Designing a minibinder against an Asp23/Gls24 family protein

Our target is an Asp23/Gls24 family envelope stress response protein from Candidatus Caldatribacterium, or possibly one domain of it.

Target sequence: MNTEKSPGFIRLSTTTIAEVAARAAVHIEGVRDDFERLLKAVELFRGEDALPHGEKVPLEAQDLVVRLRITVSASAPSFFLVAQRVQRSVFDALYSRLGIVPSRVHVEVQNVDWSDLDGRG

Starting binder, our first template: MKELKGKKIIFEDKNGNKIIFKNSPELVINNIIEFFKEMGLIDSEEDIEKLKKAIEEILDDLDSEEKKYEFEGPLGGYTLTIEKE

A model of the two together, with the target as the first chain:
Amino acid sequence: MNTEKSPGFIRLSTTTIAEVAARAAVHIEGVRDDFERLLKAVELFRGEDALPHGEKVPLEAQDLVVRLRITVSASAPSFFLVAQRVQRSVFDALYSRLGIVPSRVHVEVQNVDWSDLDGRG
Amino acid sequence: MKELKGKKIIFEDKNGNKIIFKNSPELVINNIIEFFKEMGLIDSEEDIEKLKKAIEEILDDLDSEEKKYEFEGPLGGYTLTIEKE
Repeated sequence: MNTEKSPGFIRLSTTTIAEVAARAAVHIEGVRDDFERLLKAVELFRGEDALPHGEKVPLEAQDLVVRLRITVSASAPSFFLVAQRVQRSVFDALYSRLGIVPSRVHVEVQNVDWSDLDGRG
Repeated sequence: MKELKGKKIIFEDKNGNKIIFKNSPELVINNIIEFFKEMGLIDSEEDIEKLKKAIEEILDDLDSEEKKYEFEGPLGGYTLTIEKE
């Protein structure tokens, strides 16, 4: 059983990669972004070159870098832990759903959502 | 008055994965310290004070373009970088 598929021919849409990453992030406790906002906040790179959504990349792209910008709940006990869980969830989801392993996953905590504290106080 | 705009705080693990905080208000910095204490990455008053002081020195030193602080804990090592956006 060999070479029935051409490994260099299999390509994935960068939109699909971004969708899987955003889906993995939206489920993490403490993340306040919804799916649509996360999807728009996913940036993909090959090495240092930006990959716009809607492009096709080989399944074997080894220099794939994923960066997500997220909003965290002010009530989260640790913003760092939320970000770390997002990193892990994205790695796991890209592997389990698409069979790819990005070189790096960066998470940027860009905003804090204070609305939970308004309800408490 | 401290000015936090135009700075970012980066935690980088040994594999190059980064966690980045921009426009880092005091609450964000304290939350990061609390995580490291709870995870056992920094567990002495000395290490906590070193990390806090490193961040505050960068915020007070408007001429510095980059400051790095390295620390290790049970889950591995991180490089903290504070630099201009």

Nothing here comes from the bench: every structure and every effect on binding is a computed prediction.

We begin with Ile20Phe and Leu27Lys in the binder, and predicted affinity falls. Position 20 lies in the binder's second strand, whose backbone hydrogen-bonds to the target's Val107 and Val109. Phenylalanine keeps those bonds and adds contact with the target's His106, while Lys27, in the first helix, reaches the target's Trp114. Extra contact is evidently no guarantee of improvement, and the template stays.

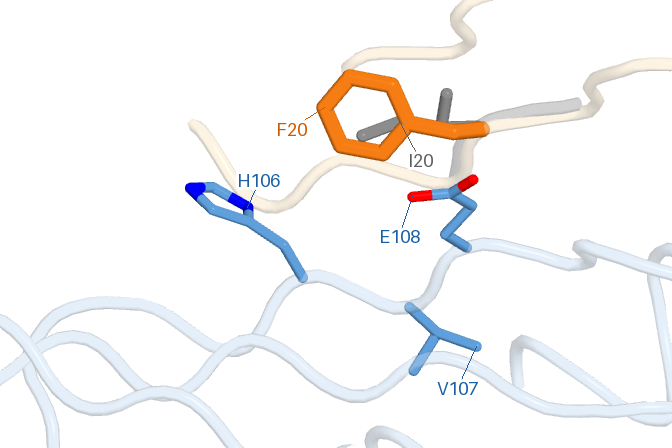
Ile20Phe beside the target's His106, Val107 and Glu108, with the old side chain gray, the new one orange and target residues blue. Dashes in these pictures mark polar contacts in a single prediction; the discussion ignores those that don't recur across predictions.

The next trial combines Gly16Ala, Phe21His and Tyr78Phe, and is expected to reduce affinity sharply. The variant has no reliable modelled pose, so we can only consider what is removed. Phe21 rests against the target's Phe79 and Val109, a greasy spot that may suit polar histidine poorly. Tyr78, in the fourth strand, touches the target's Phe80 and hydrogen-bonds to its Gln84, a bond phenylalanine cannot make.

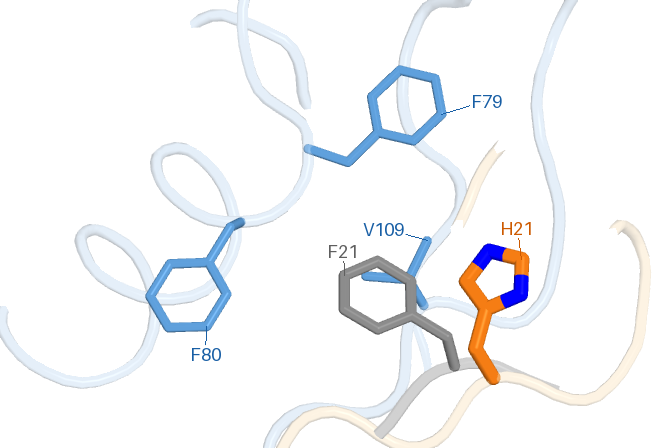
Phe21His, laid onto the template's pose, near the target's Phe79, Phe80 and Val109.

With Phe35Tyr and Pro74Lys, predicted affinity rises. In the first helix, Phe35 touches only the target's Phe80. Tyrosine keeps that contact, adds the target's Ser78 and Leu81, and hydrogen-bonds to its Gln84. Loop position 74 makes no lasting contact with either side chain. The tyrosine is the visible change, but we cannot separate its effect from the lysine's. Both enter the template.

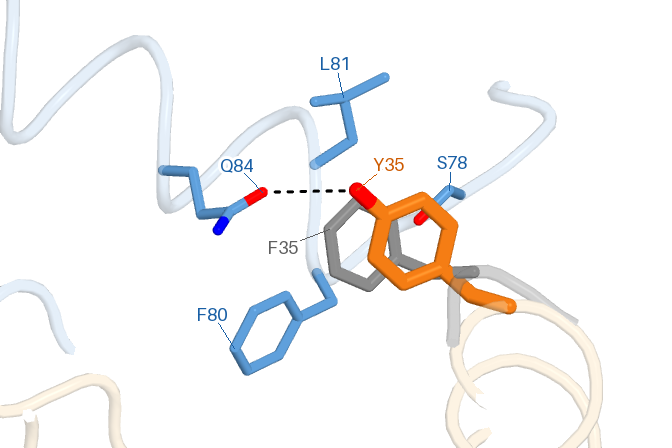
Phe35Tyr with the target's Ser78, Phe80, Leu81 and Gln84.

Now we make Pro25Tyr, Asn31Ile and Phe36Ile, all in the first helix. The result is a large predicted loss. Asn31 hydrogen-bonds to the target's backbone at Pro77 and Phe79, whereas isoleucine can only lean against Phe79. Ile36 loses the contact with the target's Phe80, and Tyr25 finds no stable partner. Several attachments of this helix go at once, which plausibly explains the drop.

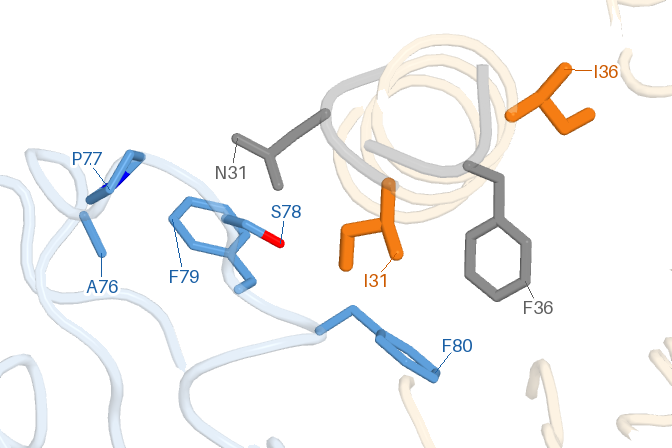
Asn31Ile and Phe36Ile along the target's stretch from Ala76 to Phe80.

Phe21Leu with Tyr78Lys also lowers predicted affinity steeply. Leucine still reaches the target's Phe80 and Val109, though no longer its Phe79. Lysine gives up both the packing and the hydrogen bond that Tyr78 supplies. That more complete loss makes position 78 the likelier cause.

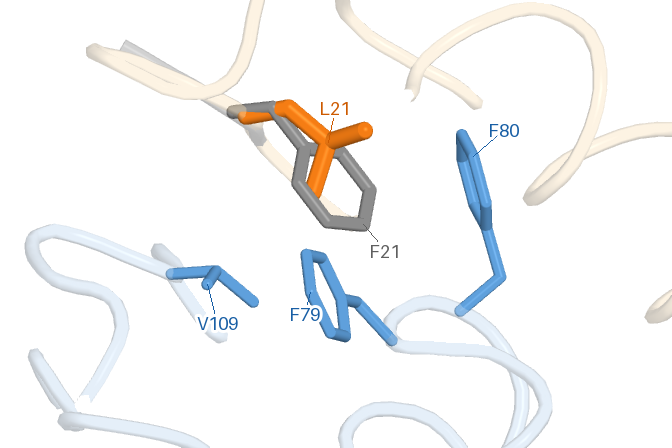
Phe21Leu among the target's Phe79, Phe80 and Val109.

For Ile19Gln and Asn31Lys, the predicted loss is again large, and no trustworthy pose emerges. In the template, Ile19 points from the second strand onto the target's Phe80, Ala83 and Gln84, where a polar amide may be costly to bury. Lysine, meanwhile, puts a long, charged chain where a compact amide meets the target's backbone. Either could be responsible.

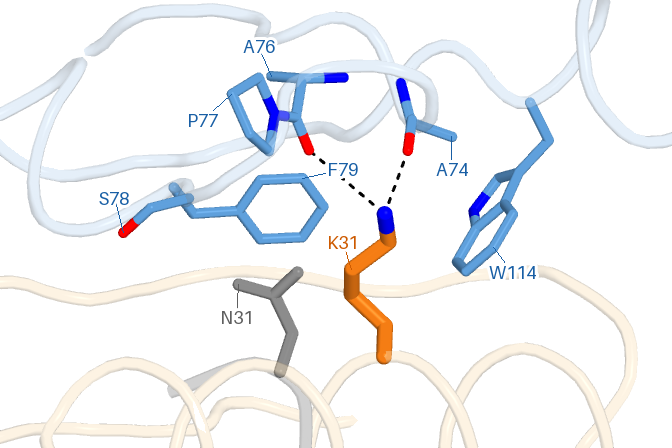
Asn31Lys near the target's Pro77, Ser78, Phe79 and Trp114.

Next come Phe11Lys and Asn17Ser, which are expected to reduce affinity greatly. Lys11, in the first strand, still touches the target's Phe80, but brings a charge to an aromatic surface, and the binder's Ile19 and Tyr78 both lose contact with that ring. Ser17 keeps the hydrogen bond to the target's Val105 backbone but no longer reaches its Phe91. Disturbed packing around Phe80 is a reasonable suspect.

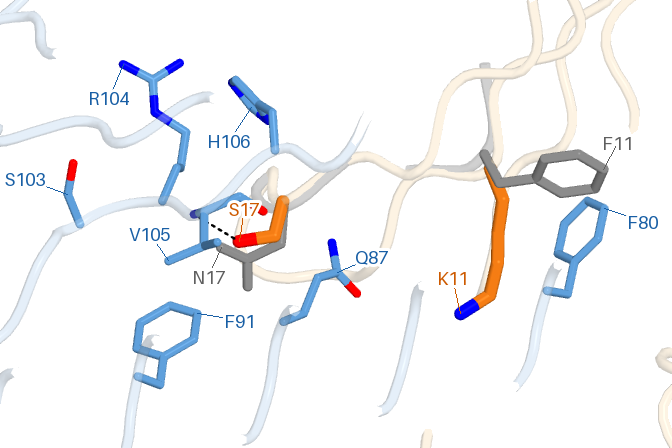
Asn17Ser and Phe11Lys with the target's Phe80, Phe91 and Val105.

We try Gly16Ala, Ile19Leu and Phe21Leu together, and predicted affinity falls a long way. Both leucines keep their predecessors' partners, and Ala16, like glycine, only grazes the target's Arg104 and His106. A few contacts shift elsewhere, but they do not clearly explain the result. Perhaps the strand prefers a flexible glycine at 16, or a beta-branched side chain at 19.

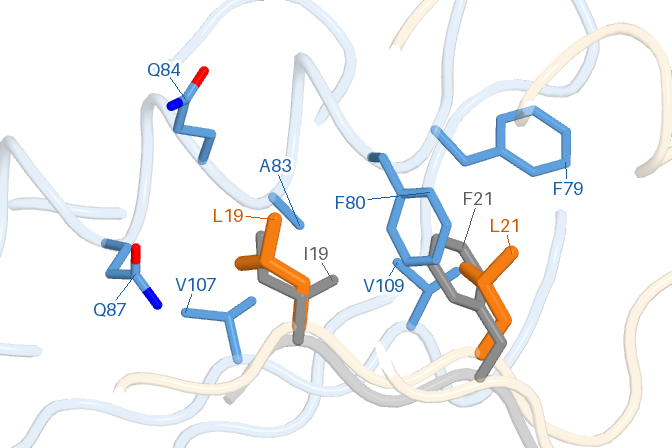
Ile19Leu and Phe21Leu facing the target's Phe79, Phe80, Ala83, Gln84, Gln87 and Val109.

Asn31Gln and Tyr35Phe bring a predicted gain. Glutamine, an amide one carbon longer, keeps the hydrogen bond to the target's Phe79 backbone, though not the one to Pro77. Position 35 returns to phenylalanine and touches only the target's Phe80, while the binder's Glu38 now meets the target's Leu81 and the binder's Leu75 joins the cluster around Phe80. So the tyrosine's hydrogen bond is dispensable, at least alongside Gln31. This becomes the template.

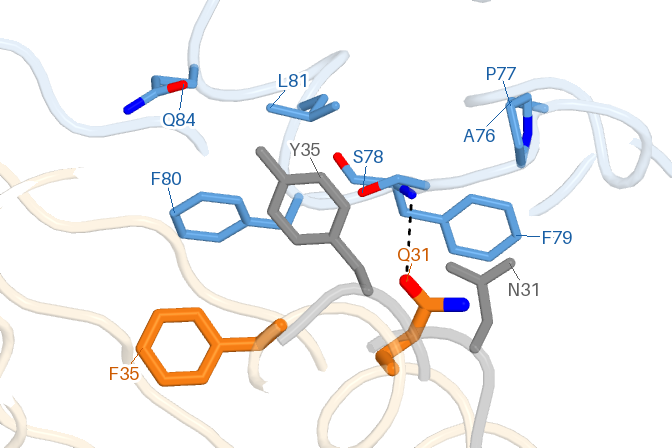
Asn31Gln and Tyr35Phe beside the target's Pro77, Phe79, Phe80, Leu81 and Gln84.

The combination of Phe21Leu, Glu38Leu and Asp61Asn is expected to enhance affinity. At 38, a hydrocarbon replaces an acid against the target's Leu81, a more natural pairing. Leu21 touches only the target's Val109, and position 61, in the second helix, stays clear of the interface. The binder's Gln31 and Glu34 also pick up the target's Pro77. No single mutation can take the credit, but Leu21, present in two earlier losses, is clearly acceptable in this setting. We carry all three forward.

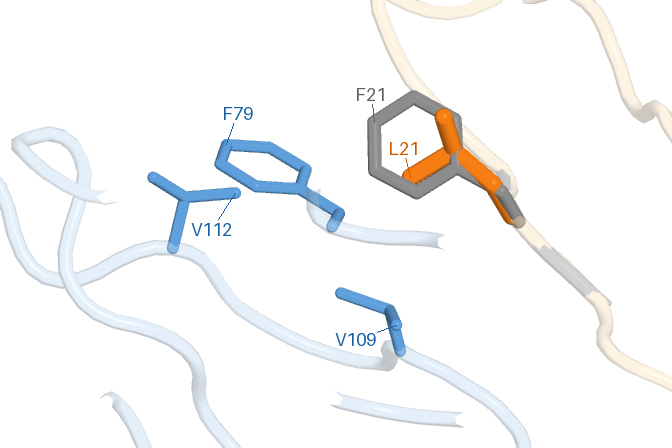
Phe21Leu with the target's Phe79, Val109 and Val112.

Ala54Glu and Glu83Lys leave predicted affinity about level. These positions, in the second helix and fourth strand, make no sustained contact with the target before or after, which probably explains why changing their charges matters so little. We keep the template.

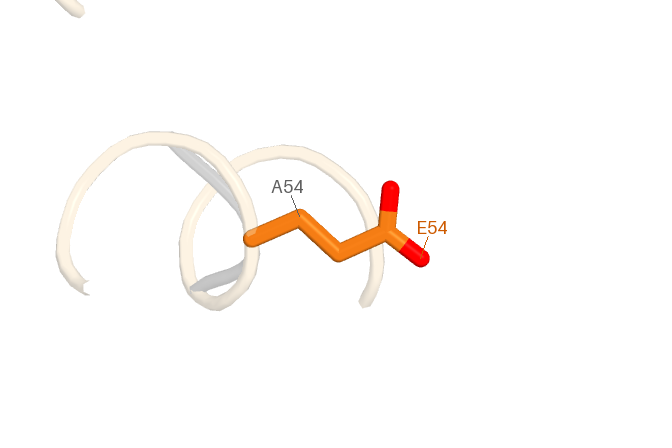
Ala54Glu, with no target residue close enough to be drawn.

After Asp47Glu and Ser64Asp, predicted affinity is likewise essentially unchanged. One sits in the second helix and the other in a loop, both off the interface. Neither is adopted.

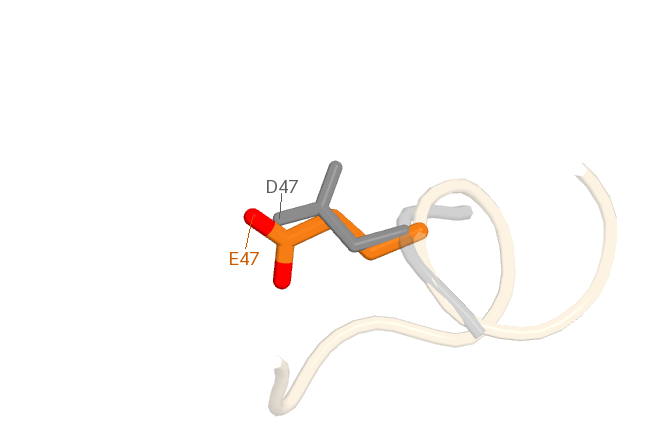
Asp47Glu, with no target residue within drawing range.

A large predicted loss follows Leu27Ala, Gln31Leu and Tyr78Ile. Alanine no longer reaches the target's Phe79. Leu31 does, but cannot hydrogen-bond to the backbone there, and Ile78 loses both Phe80 and Gln84 on the target. The individual costs are unknown, although the pattern echoes earlier trials that remove the amide at 31 or the tyrosine at 78.

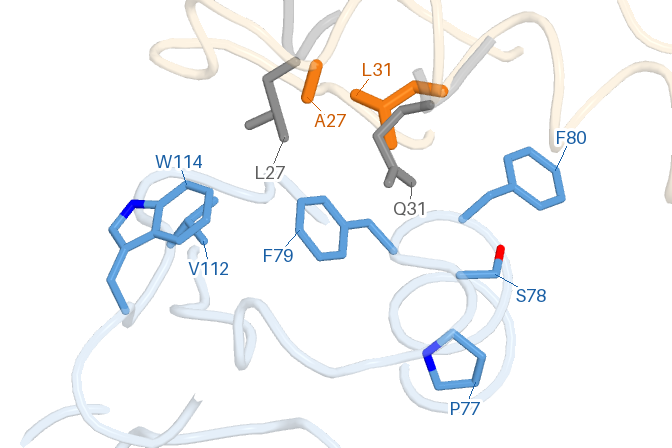
Gln31Leu and Leu27Ala near the target's Pro77, Phe79, Phe80 and Trp114.

Back on the second strand, Lys18Leu and Ile20His make predicted affinity fall sharply. Both positions keep their backbone hydrogen bonds, along with their packing on the target's His106 and Glu108, respectively. The binder's Glu34 and Leu75 lose contacts farther away, but the cause is not evident from the contacts.

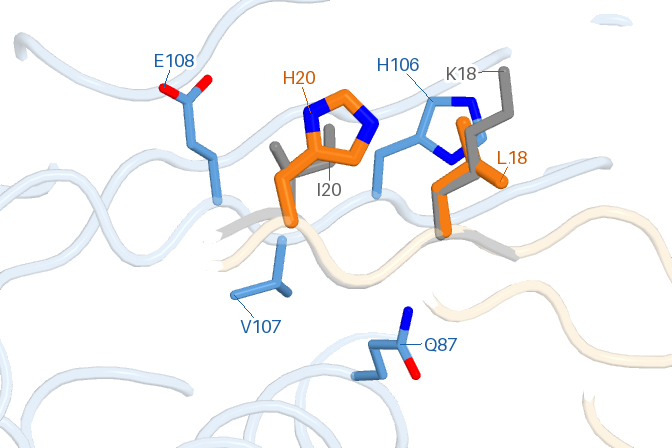
Lys18Leu and Ile20His along the target's His106, Val107 and Glu108, with Gln87 nearby.

When Lys18Leu is paired with Asn15Phe, predicted affinity hardly moves, and the template stands. Loop position 15 only brushes the target's Arg104 either way. Position 18 bonds through its backbone to the target's Gln87, His106 and Val107, which leucine does too. Unless Phe15 is compensating, this points to His20 in the previous trial. Isoleucine favors strands, and may hold this one in shape better than histidine or phenylalanine.

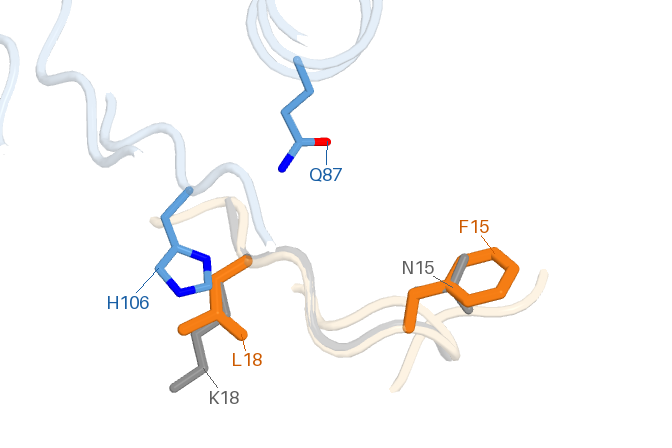
Lys18Leu and Asn15Phe, shown with the target's Gln87 and His106.

We turn to Gly16Asp, Phe35Leu and Leu38Phe, which are expected to reduce affinity substantially. Asp16 now presses against the target's Arg104, and positions 35 and 38 keep their target partners, Phe80 and Leu81. The contacts offer little explanation. Exchanging ring and branched side chains may spoil the helix's fit, or glycine may again be missed.

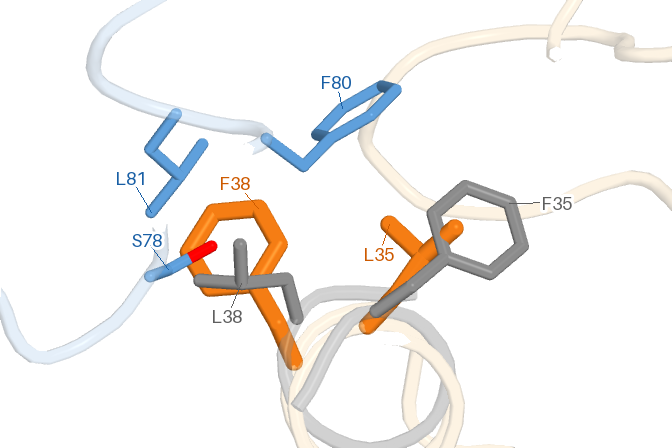
Leu38Phe and Phe35Leu against the target's Ser78, Phe80 and Leu81.

With Leu21Ile and Phe35Tyr, we see a steep predicted loss. Isoleucine touches the target's Phe80 as well as its Val109, while the binder's Leu75 loses Phe80. Tyr35 touches only Phe80, without the hydrogen bond it makes in the earlier template. Its hydroxyl may lack a partner here, or the isoleucine may rearrange the cluster unfavorably.

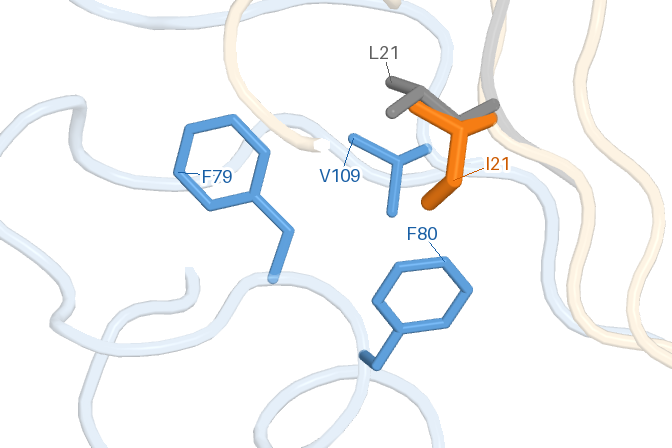
Leu21Ile beside the target's Phe79, Phe80 and Val109.

The best design is therefore the template reached with Phe21Leu, Glu38Leu and Asp61Asn, which also carries Asn31Gln and Pro74Lys. Its predicted affinity is far above that of the start, and its interface is modelled with confidence.

Final binder: MKELKGKKIIFEDKNGNKIILKNSPELVINQIIEFFKLMGLIDSEEDIEKLKKAIEEILDNLDSEEKKYEFEGKLGGYTLTIEKE

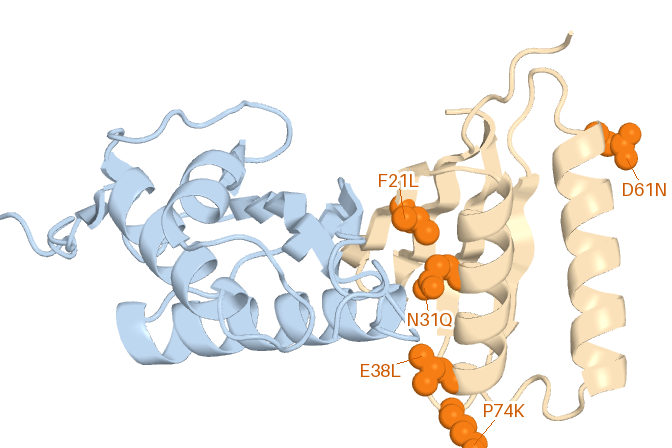
The whole final complex, with the target pale blue, the binder pale orange and side chains that differ from the start as orange spheres.

So what does this target want? The predictions favor a binder strand paired backbone to backbone with the target's Val107 and Val109, carrying Gly16, Asn17, isoleucines at 19 and 20, and leucine or phenylalanine at 21, with Lys22 forming a salt bridge to the target's Glu108. They favor surrounding the target's Phe80 with the binder's Phe11, Ile19, Phe35, Leu75 and Tyr78, whose hydroxyl also reaches the target's Gln84. On the first helix, they favor an amide at 31 for the target's backbone, and leucines at 27 and 38 for its Phe79 and Leu81.

They disfavor charged or polar replacements at 11, 19 and 21, loss of the hydrogen-bonding groups at 31 and 78, and rings at 20, while changes at the tested positions off the interface offer little on their own. Since every trial changes several residues, these preferences remain inferences about predicted binding.